Mutating a minibinder against a rhodanese-like protein

The starting design was a helical minibinder of 64 residues, set against one helix and the nearby loops of a rhodanese-like domain-containing protein from Rhodocyclales. Every structure and every effect on binding described here was computed, not measured.

Target sequence: MNRSMLAAATAAVLFSSPALAIDNPSSISGATIVSVGEARAMIEAGVPVFDVRSKNEFAEGHVAGAHNVPYKERSPKVADFDGGKDKFDLSKLPADKQSEMIFYCNGIDCWKSYKASVTAVGAGYTGVKWMRDGYPGWKAAGYPVK

Starting design: MTKLEKIAEVAKKDIKKASLALYVLAKTGNVDKAEEFLNQPAEKAPLLSPEEVKEVLEKILKKQ

This is the structural model for those sequences.
């Protein structure tokens, strides 16, 4: 009378993988990754630096001399993201497409500066520098903040 | 020792430790600011070409 136990087709517990907590890419096409020390030297030389974090994050503390140009991230955290739903005001960048410029956000778990850098490259900018270690790396180095 | 001589001496011993200082000097002409960048050897990207480094060092040495 217990032959129903033979149908132990257990409901497969399908583990859908959780969305990976993902570091931003360790490389970038068309731009150059710079250390916080290299960025500091470039800023001293007059290269503009853009904080692509939110207005509130910028107000709480930022790289001394940075300009806030927020990157509004709607796209998935993938290297070949589609930025079509994202918002980033390219009119705030230097008009000269050969100008050097530095983008940063909150380090390796923040994708906004990667995406801002890729977006600027796609718009024809040839001098894009990505300070991948971001504001936390800058602070850890003891460099000037506002 | 002058700040220019200090930058040149660091560059002679280990050019990588002077590379940021040489960049700042080349771009700004500000030797006081350039000195602040000495002895920072780790870098992800070269900021000056080998030719630019040579030019900056030659200018420093000629001023001495």
């Amino acid at each position: 009378m217990n032959r129903s136990m033979l149908a132990a087709a257990t409901a497969a517990v399908l583990f859908s993988s959780p969305a990976l907590a993902i570091d931003n890419p360790s490389s970038i096409s068309g731009a150059t990754i710079v250390s916080v020390g290299e960025a500091r030297a470039m800023i001293e030389a007059g290269v503009p630096v853009f904080d692509v974090r939110s207005k509130n994050e910028f107000a709480e503390g930022h790289v001394a001399g940075a300009h806030n140009v927020p990157y509004k991230e709607r796209s998935p955290k993938v290297a070949d993201f589609d930025g079509g739903k994202d918002k980033f005001d390219l009119s705030k960048l230097p008009a000269d497409k050969q100008s050097e410029m530095i983008f940063y956000c909150n380090g390796i778990d923040c994708w906004k500066s990667y995406k801002a850098s890729v977006t600027a490259v796609g718009a024809g900018y040839t001098g894009v520098k990505w300070m991948r270690d971001g504001y936390p790396g800058w602070k850890a180095a003891g460099y000037p903040v506002k | 020792m002058t700040k220019l001589e200090k930058i040149a001496e660091v560059a002679k011993k280990d050019i990588k430790k002077a590379s940021l200082a040489l960049y700042v000097l080349a771009k700004t002409g500000n030797v006081d600011k350039a000195e602040e960048f000495l002895n920072q050897p780790a870098e992800k990207a070269p900021l000056l070409s080998p030719e630019e480094v040579k030019e900056v060092l030659e200018k420093i040495l000629k001023k001495q």

The binder's second helix laid Leu20, Tyr23, Val24 and Lys27 along the target helix, around target Ala41 and Ala45. From its third helix, Phe37 covered target Arg40, Ala41 and Glu44, while Glu36 formed a salt bridge with target Arg40. The following loop ran past target Ile33, Ser35 and Glu38. Mutations below always refer to the binder, and each design is compared with the parent sequence, the best one up to that point.

The first mutation, p.Tyr23Met, was predicted to impair binding severely. Tyrosine had rested against target Ala41, Met42 and Ala45, and with methionine the binder could not be placed reliably. A flexible chain probably cannot replace a broad ring over this nonpolar patch.

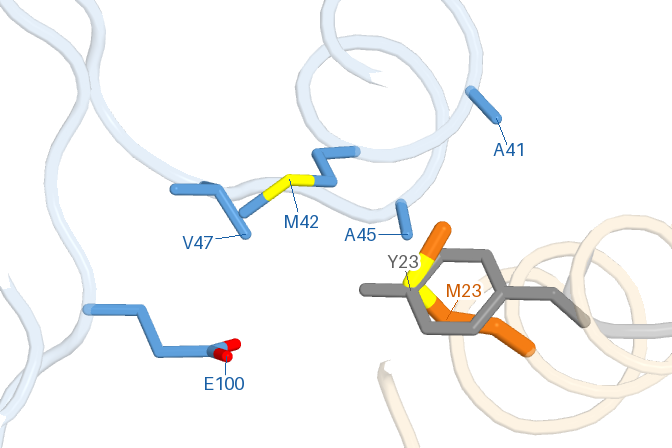
The p.Tyr23Met site near target Ala41, Met42, Ala45, Val47 and Glu100, with the old side chain gray, the new one orange and target residues blue. Each close-up shows one of several predicted models, with close polar atoms joined by dashes; the text follows the consensus of the predictions, so the two can differ.

Combining p.Glu43His and p.Ala45Glu in the loop greatly impaired predicted binding. Both new residues only grazed target Glu38. The backbone hydrogen bonds to it from binder positions 44 and 45 disappeared, as did the Glu36 salt bridge and a hydrogen bond from binder Gln40 to target Tyr143. The acid at position 45 may have been repelled by target Glu38, though neither mutation was tested alone.

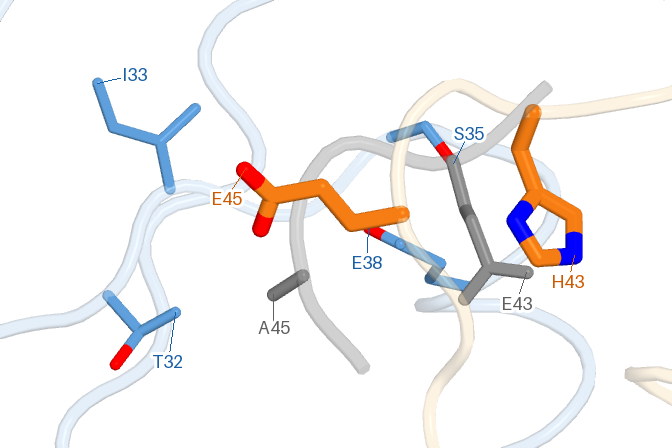
Mutations p.Glu43His and p.Ala45Glu beside target Thr32, Ile33, Ser35 and Glu38.

A design with p.Phe37Tyr and p.Glu43Gln was predicted to impair binding. Tyrosine kept the ring's contacts and added a hydrogen bond to target Glu44, but glutamine made only glancing contact with target Glu38, and the binder's Glu36 salt bridge was lost. An added hydrogen bond need not bring a net gain.

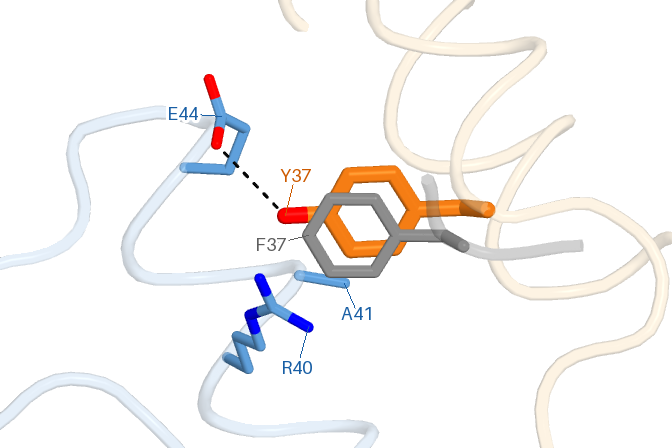
The p.Phe37Tyr site with target Arg40, Ala41 and Glu44.

For p.Ala42Leu, the prediction was a large impairment of binding. This loop alanine had only brushed target Ser35, yet leucine left the complex without a dependable arrangement. The old contact explains little, although a long, branched side chain may be hard to fit here.

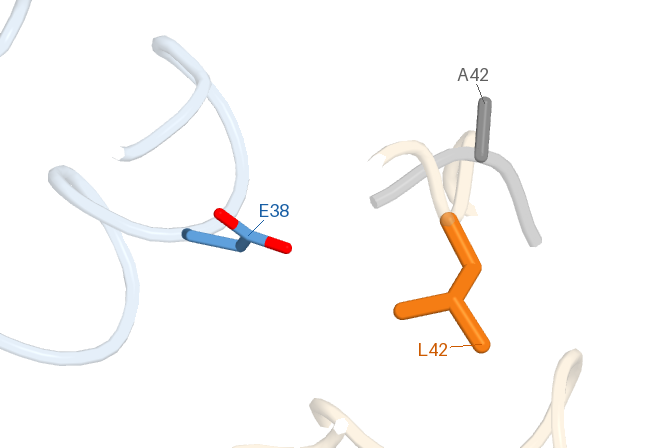
The p.Ala42Leu site beside target Glu38.

Together, p.Phe37Leu and p.Lys44Glu impaired predicted binding. Leucine reached only target Glu44, giving up Arg40 and Ala41. Glutamate lost the lysine's contacts with target Ile33 and Ser35 and its backbone hydrogen bond to Glu38. The binder shifted and its Glu36 salt bridge broke. Reduced coverage and charge repulsion could both have contributed.

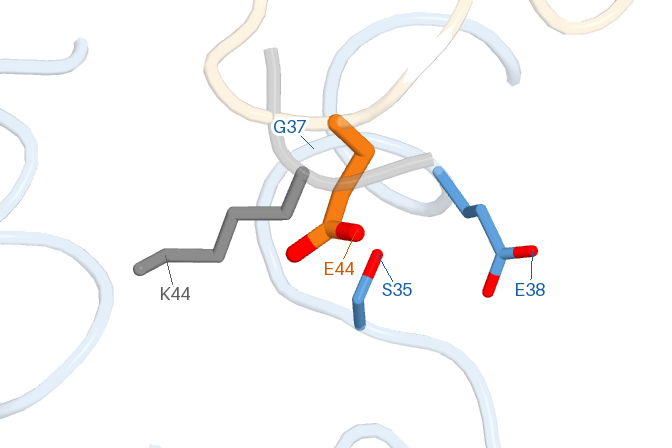
The p.Lys44Glu site near target Ser35, Gly37 and Glu38, with the old binder laid onto the new pose.

The combination of p.Lys27His, p.Lys33Tyr and p.Glu36Asp was predicted to impair binding heavily. The original residues had met target Ala45, Glu44 and Arg40, respectively, and no trustworthy placement emerged without them. Aspartate may be too short for the salt bridge, but its effect cannot be separated from the loss of the lysines.

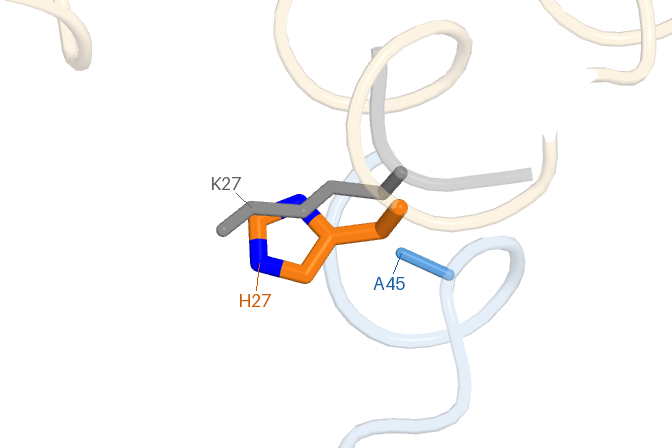
The p.Lys27His site next to target Ala45.

With p.Leu20Phe and p.Gln40Tyr, predicted binding was again badly impaired. Leucine had fitted against target Gly37, Glu38 and Ala41, and glutamine had hydrogen-bonded to target Tyr143. The binding mode became uncertain, perhaps because one or both rings crowded the target helix.

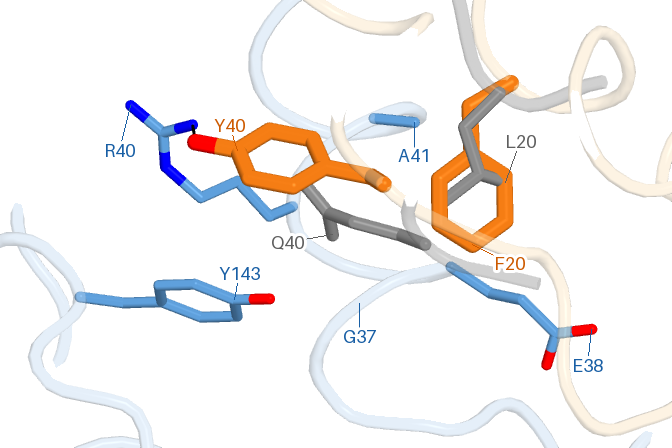
Mutations p.Leu20Phe and p.Gln40Tyr with target Gly37, Glu38, Arg40, Ala41 and Tyr143.

The loop mutations p.Lys44Asn and p.Ala45Gly were predicted to improve binding. Asparagine kept the backbone hydrogen bond to target Glu38 and added hydrogen bonds to that residue and to the backbone of target Ile33. Its short amide, both donor and acceptor, seems well matched to this polar edge. Glycine gave up the alanine's backbone hydrogen bond, while binder Glu43 gained contact with target Ser35. This design became the parent sequence.

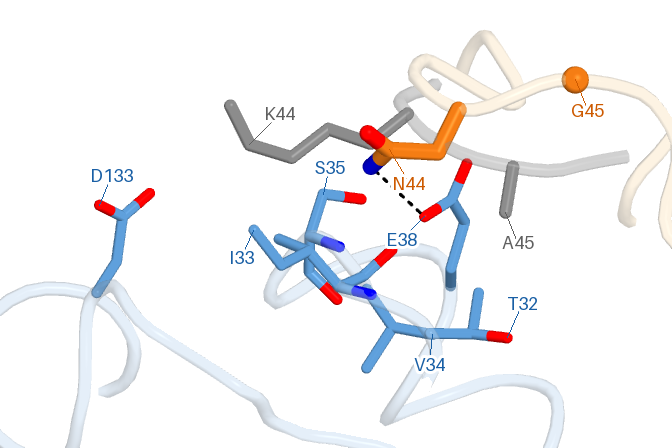
Mutations p.Lys44Asn and p.Ala45Gly among target Thr32, Ile33, Val34, Ser35, Glu38 and Asp133.

On that background, p.Phe37Leu with p.Glu43Thr sharply impaired predicted binding. Phenylalanine had covered the target helix, and glutamate had touched target Ser35 while its backbone bonded to target Glu38. The new design had no well-defined position on the target. Both designs containing Leu37 fared poorly, which suggests that the ring matters, although each carried another mutation.

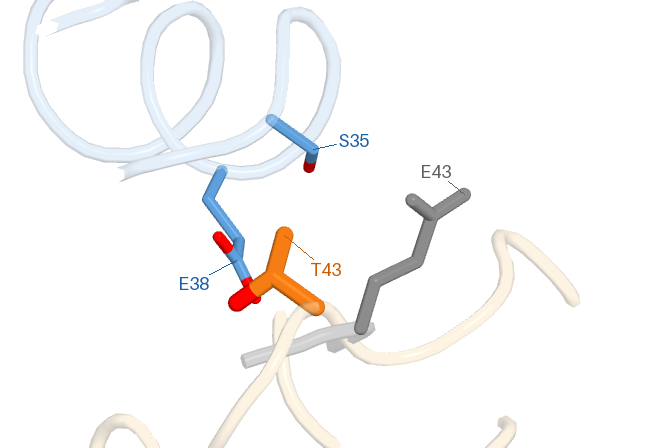
The p.Glu43Thr site near target Ser35 and Glu38, with the variant laid onto the earlier design's pose.

Pairing p.Asn44Gly with p.Lys54Ile was predicted to impair binding. Of the asparagine's interactions, glycine retained only the backbone hydrogen bond to target Glu38, and binder Glu43 left target Ser35. Position 54, in the fourth helix, stayed clear of the target, so the missing amide is the likelier cause.

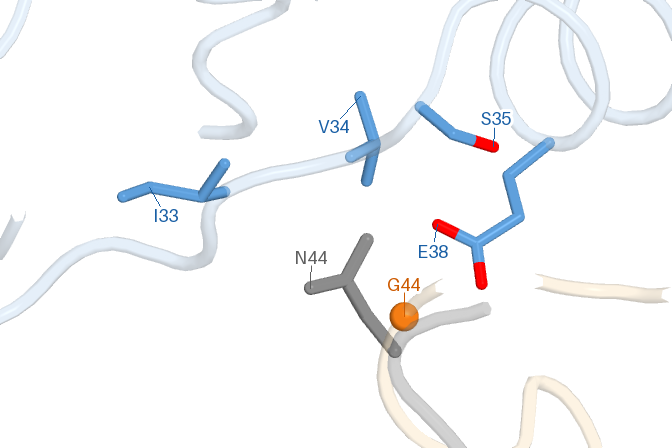
The p.Asn44Gly site with target Ile33, Val34, Ser35 and Glu38.

A large impairment of binding was predicted for p.Val24Trp. Valine had sat against target Ala41, and tryptophan yielded no credible complex. Where helices approach closely over an alanine, there is probably little room for an indole.

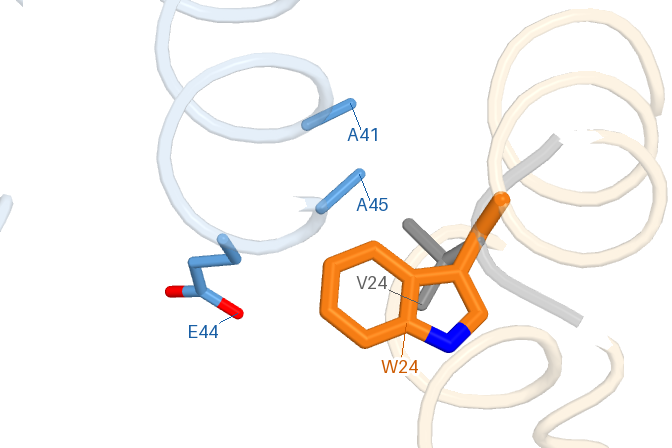
The p.Val24Trp site facing target Ala41, Glu44 and Ala45.

The mutation p.Lys27Leu strongly impaired predicted binding. Leucine still touched target Ala45, and binder Tyr23 even gained a hydrogen bond to target Glu100, so the contacts do not explain the result. Lysine's positive charge may be useful near this acidic surface.

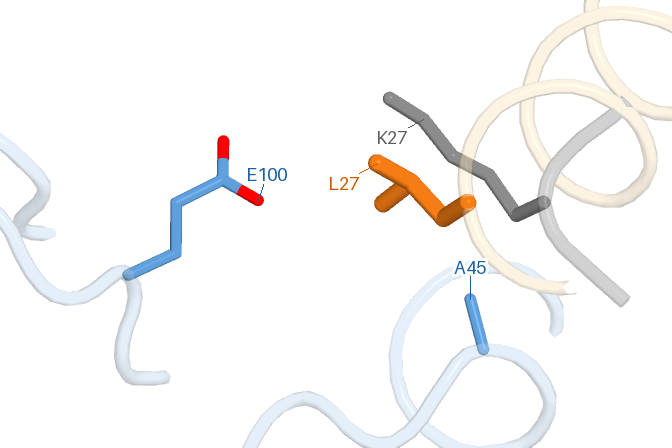
The p.Lys27Leu site with target Ala45 and Glu100.

Introducing p.Asn44Trp was predicted to impair binding greatly. The hydrogen bonds to target Ile33 and Glu38 vanished, and tryptophan found no lasting contact in their place. It was probably too bulky for the space the amide had occupied.

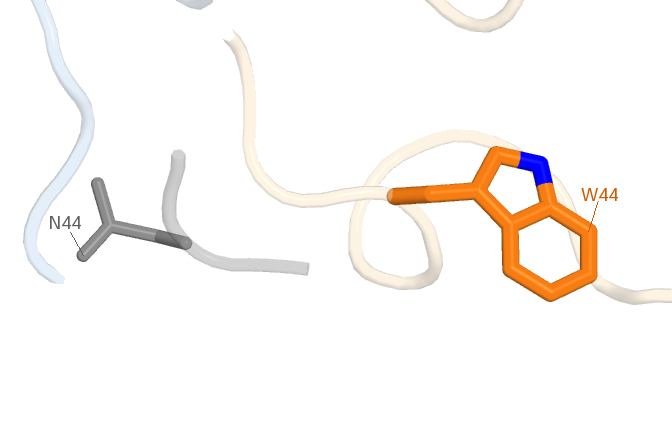
The p.Asn44Trp site, with the old binder laid onto the new pose and no target residue close enough to be drawn.

The reversion p.Asn44Lys produced a large predicted impairment of binding. Lysine lay against target Ile33 and Glu38 and kept the backbone hydrogen bond, but lacked the asparagine's other bonds. Since binder Gly45 remained, this comparison isolated the value of asparagine in that loop. Hydrogen-bond geometry apparently mattered more than a charge opposite to target Glu38.

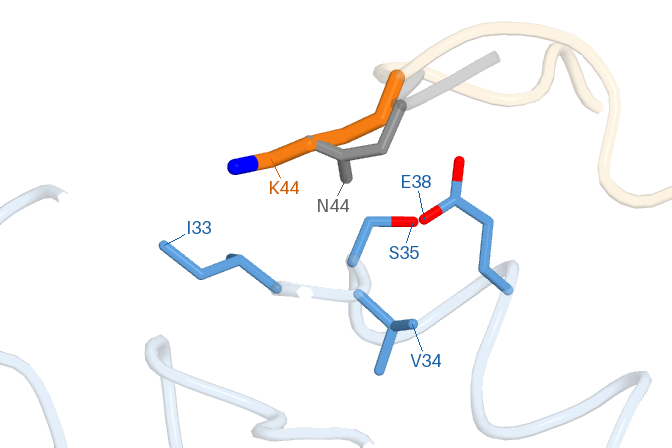
The p.Asn44Lys site with target Ile33, Val34, Ser35 and Glu38.

Next, p.Ala42Pro was predicted to improve binding. Alanine had only skimmed target Glu38, whereas proline settled against it. Unlike the leucine tried here in the starting design, proline is compact and restricts the backbone, which may hold the loop in a suitable shape. The mutation was carried into the parent sequence.

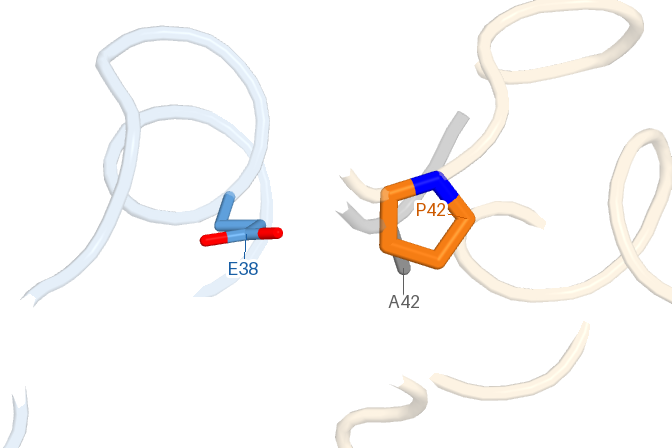
The p.Ala42Pro site beside target Glu38.

A design combining p.Gln40Ile, p.Glu43Leu and p.Val53Thr improved predicted binding. Leucine exchanged the glutamate's contact with target Ser35 for nonpolar contacts with Ile33 and Val34, keeping the backbone hydrogen bond to Glu38. Position 40, already loosely engaged in the parent, remained so, and position 53 stayed away from the target. Binder Leu20 also gained contact with target Gly37. Leu43 is the most plausible contributor, though it was not isolated, and all three mutations were kept.

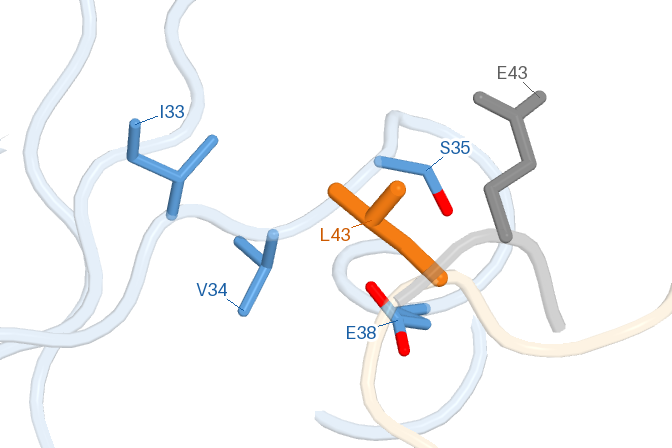
The p.Glu43Leu site with target Ile33, Val34, Ser35 and Glu38.

That design was the best overall, with a confidently modelled interface and far better predicted binding than the start. It carried p.Gln40Ile, p.Ala42Pro, p.Glu43Leu, p.Lys44Asn, p.Ala45Gly and p.Val53Thr.

Final design: MTKLEKIAEVAKKDIKKASLALYVLAKTGNVDKAEEFLNIPPLNGPLLSPEETKEVLEKILKKQ

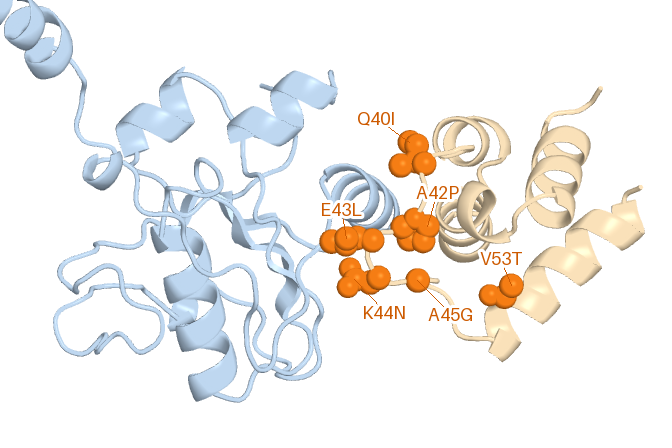
The whole final complex, with the target pale blue, the binder pale orange and side chains that differ from the start as orange spheres.

For this target, the predictions favor a close nonpolar fit around its Ala41, Met42 and Ala45, supplied by binder Leu20, a small Val24, aromatic Tyr23 and Phe37, and Leu47. Along the edges they favor retaining binder Lys27, Lys33 near target Glu44, and Glu36 opposite target Arg40, although the last two were changed only in combination.

In the binder's loop, they favor proline at 42, leucine at 43 against target Ile33 and Val34, and above all asparagine at 44, bonded to target Glu38 and the Ile33 backbone, with glycine following it. They argue against bulky side chains at binder positions 24, 42 and 44 and against replacing the ring at 23. More tentatively, they disfavor a smaller residue at 37 and acids at 44 or 45, close to the target's Glu38.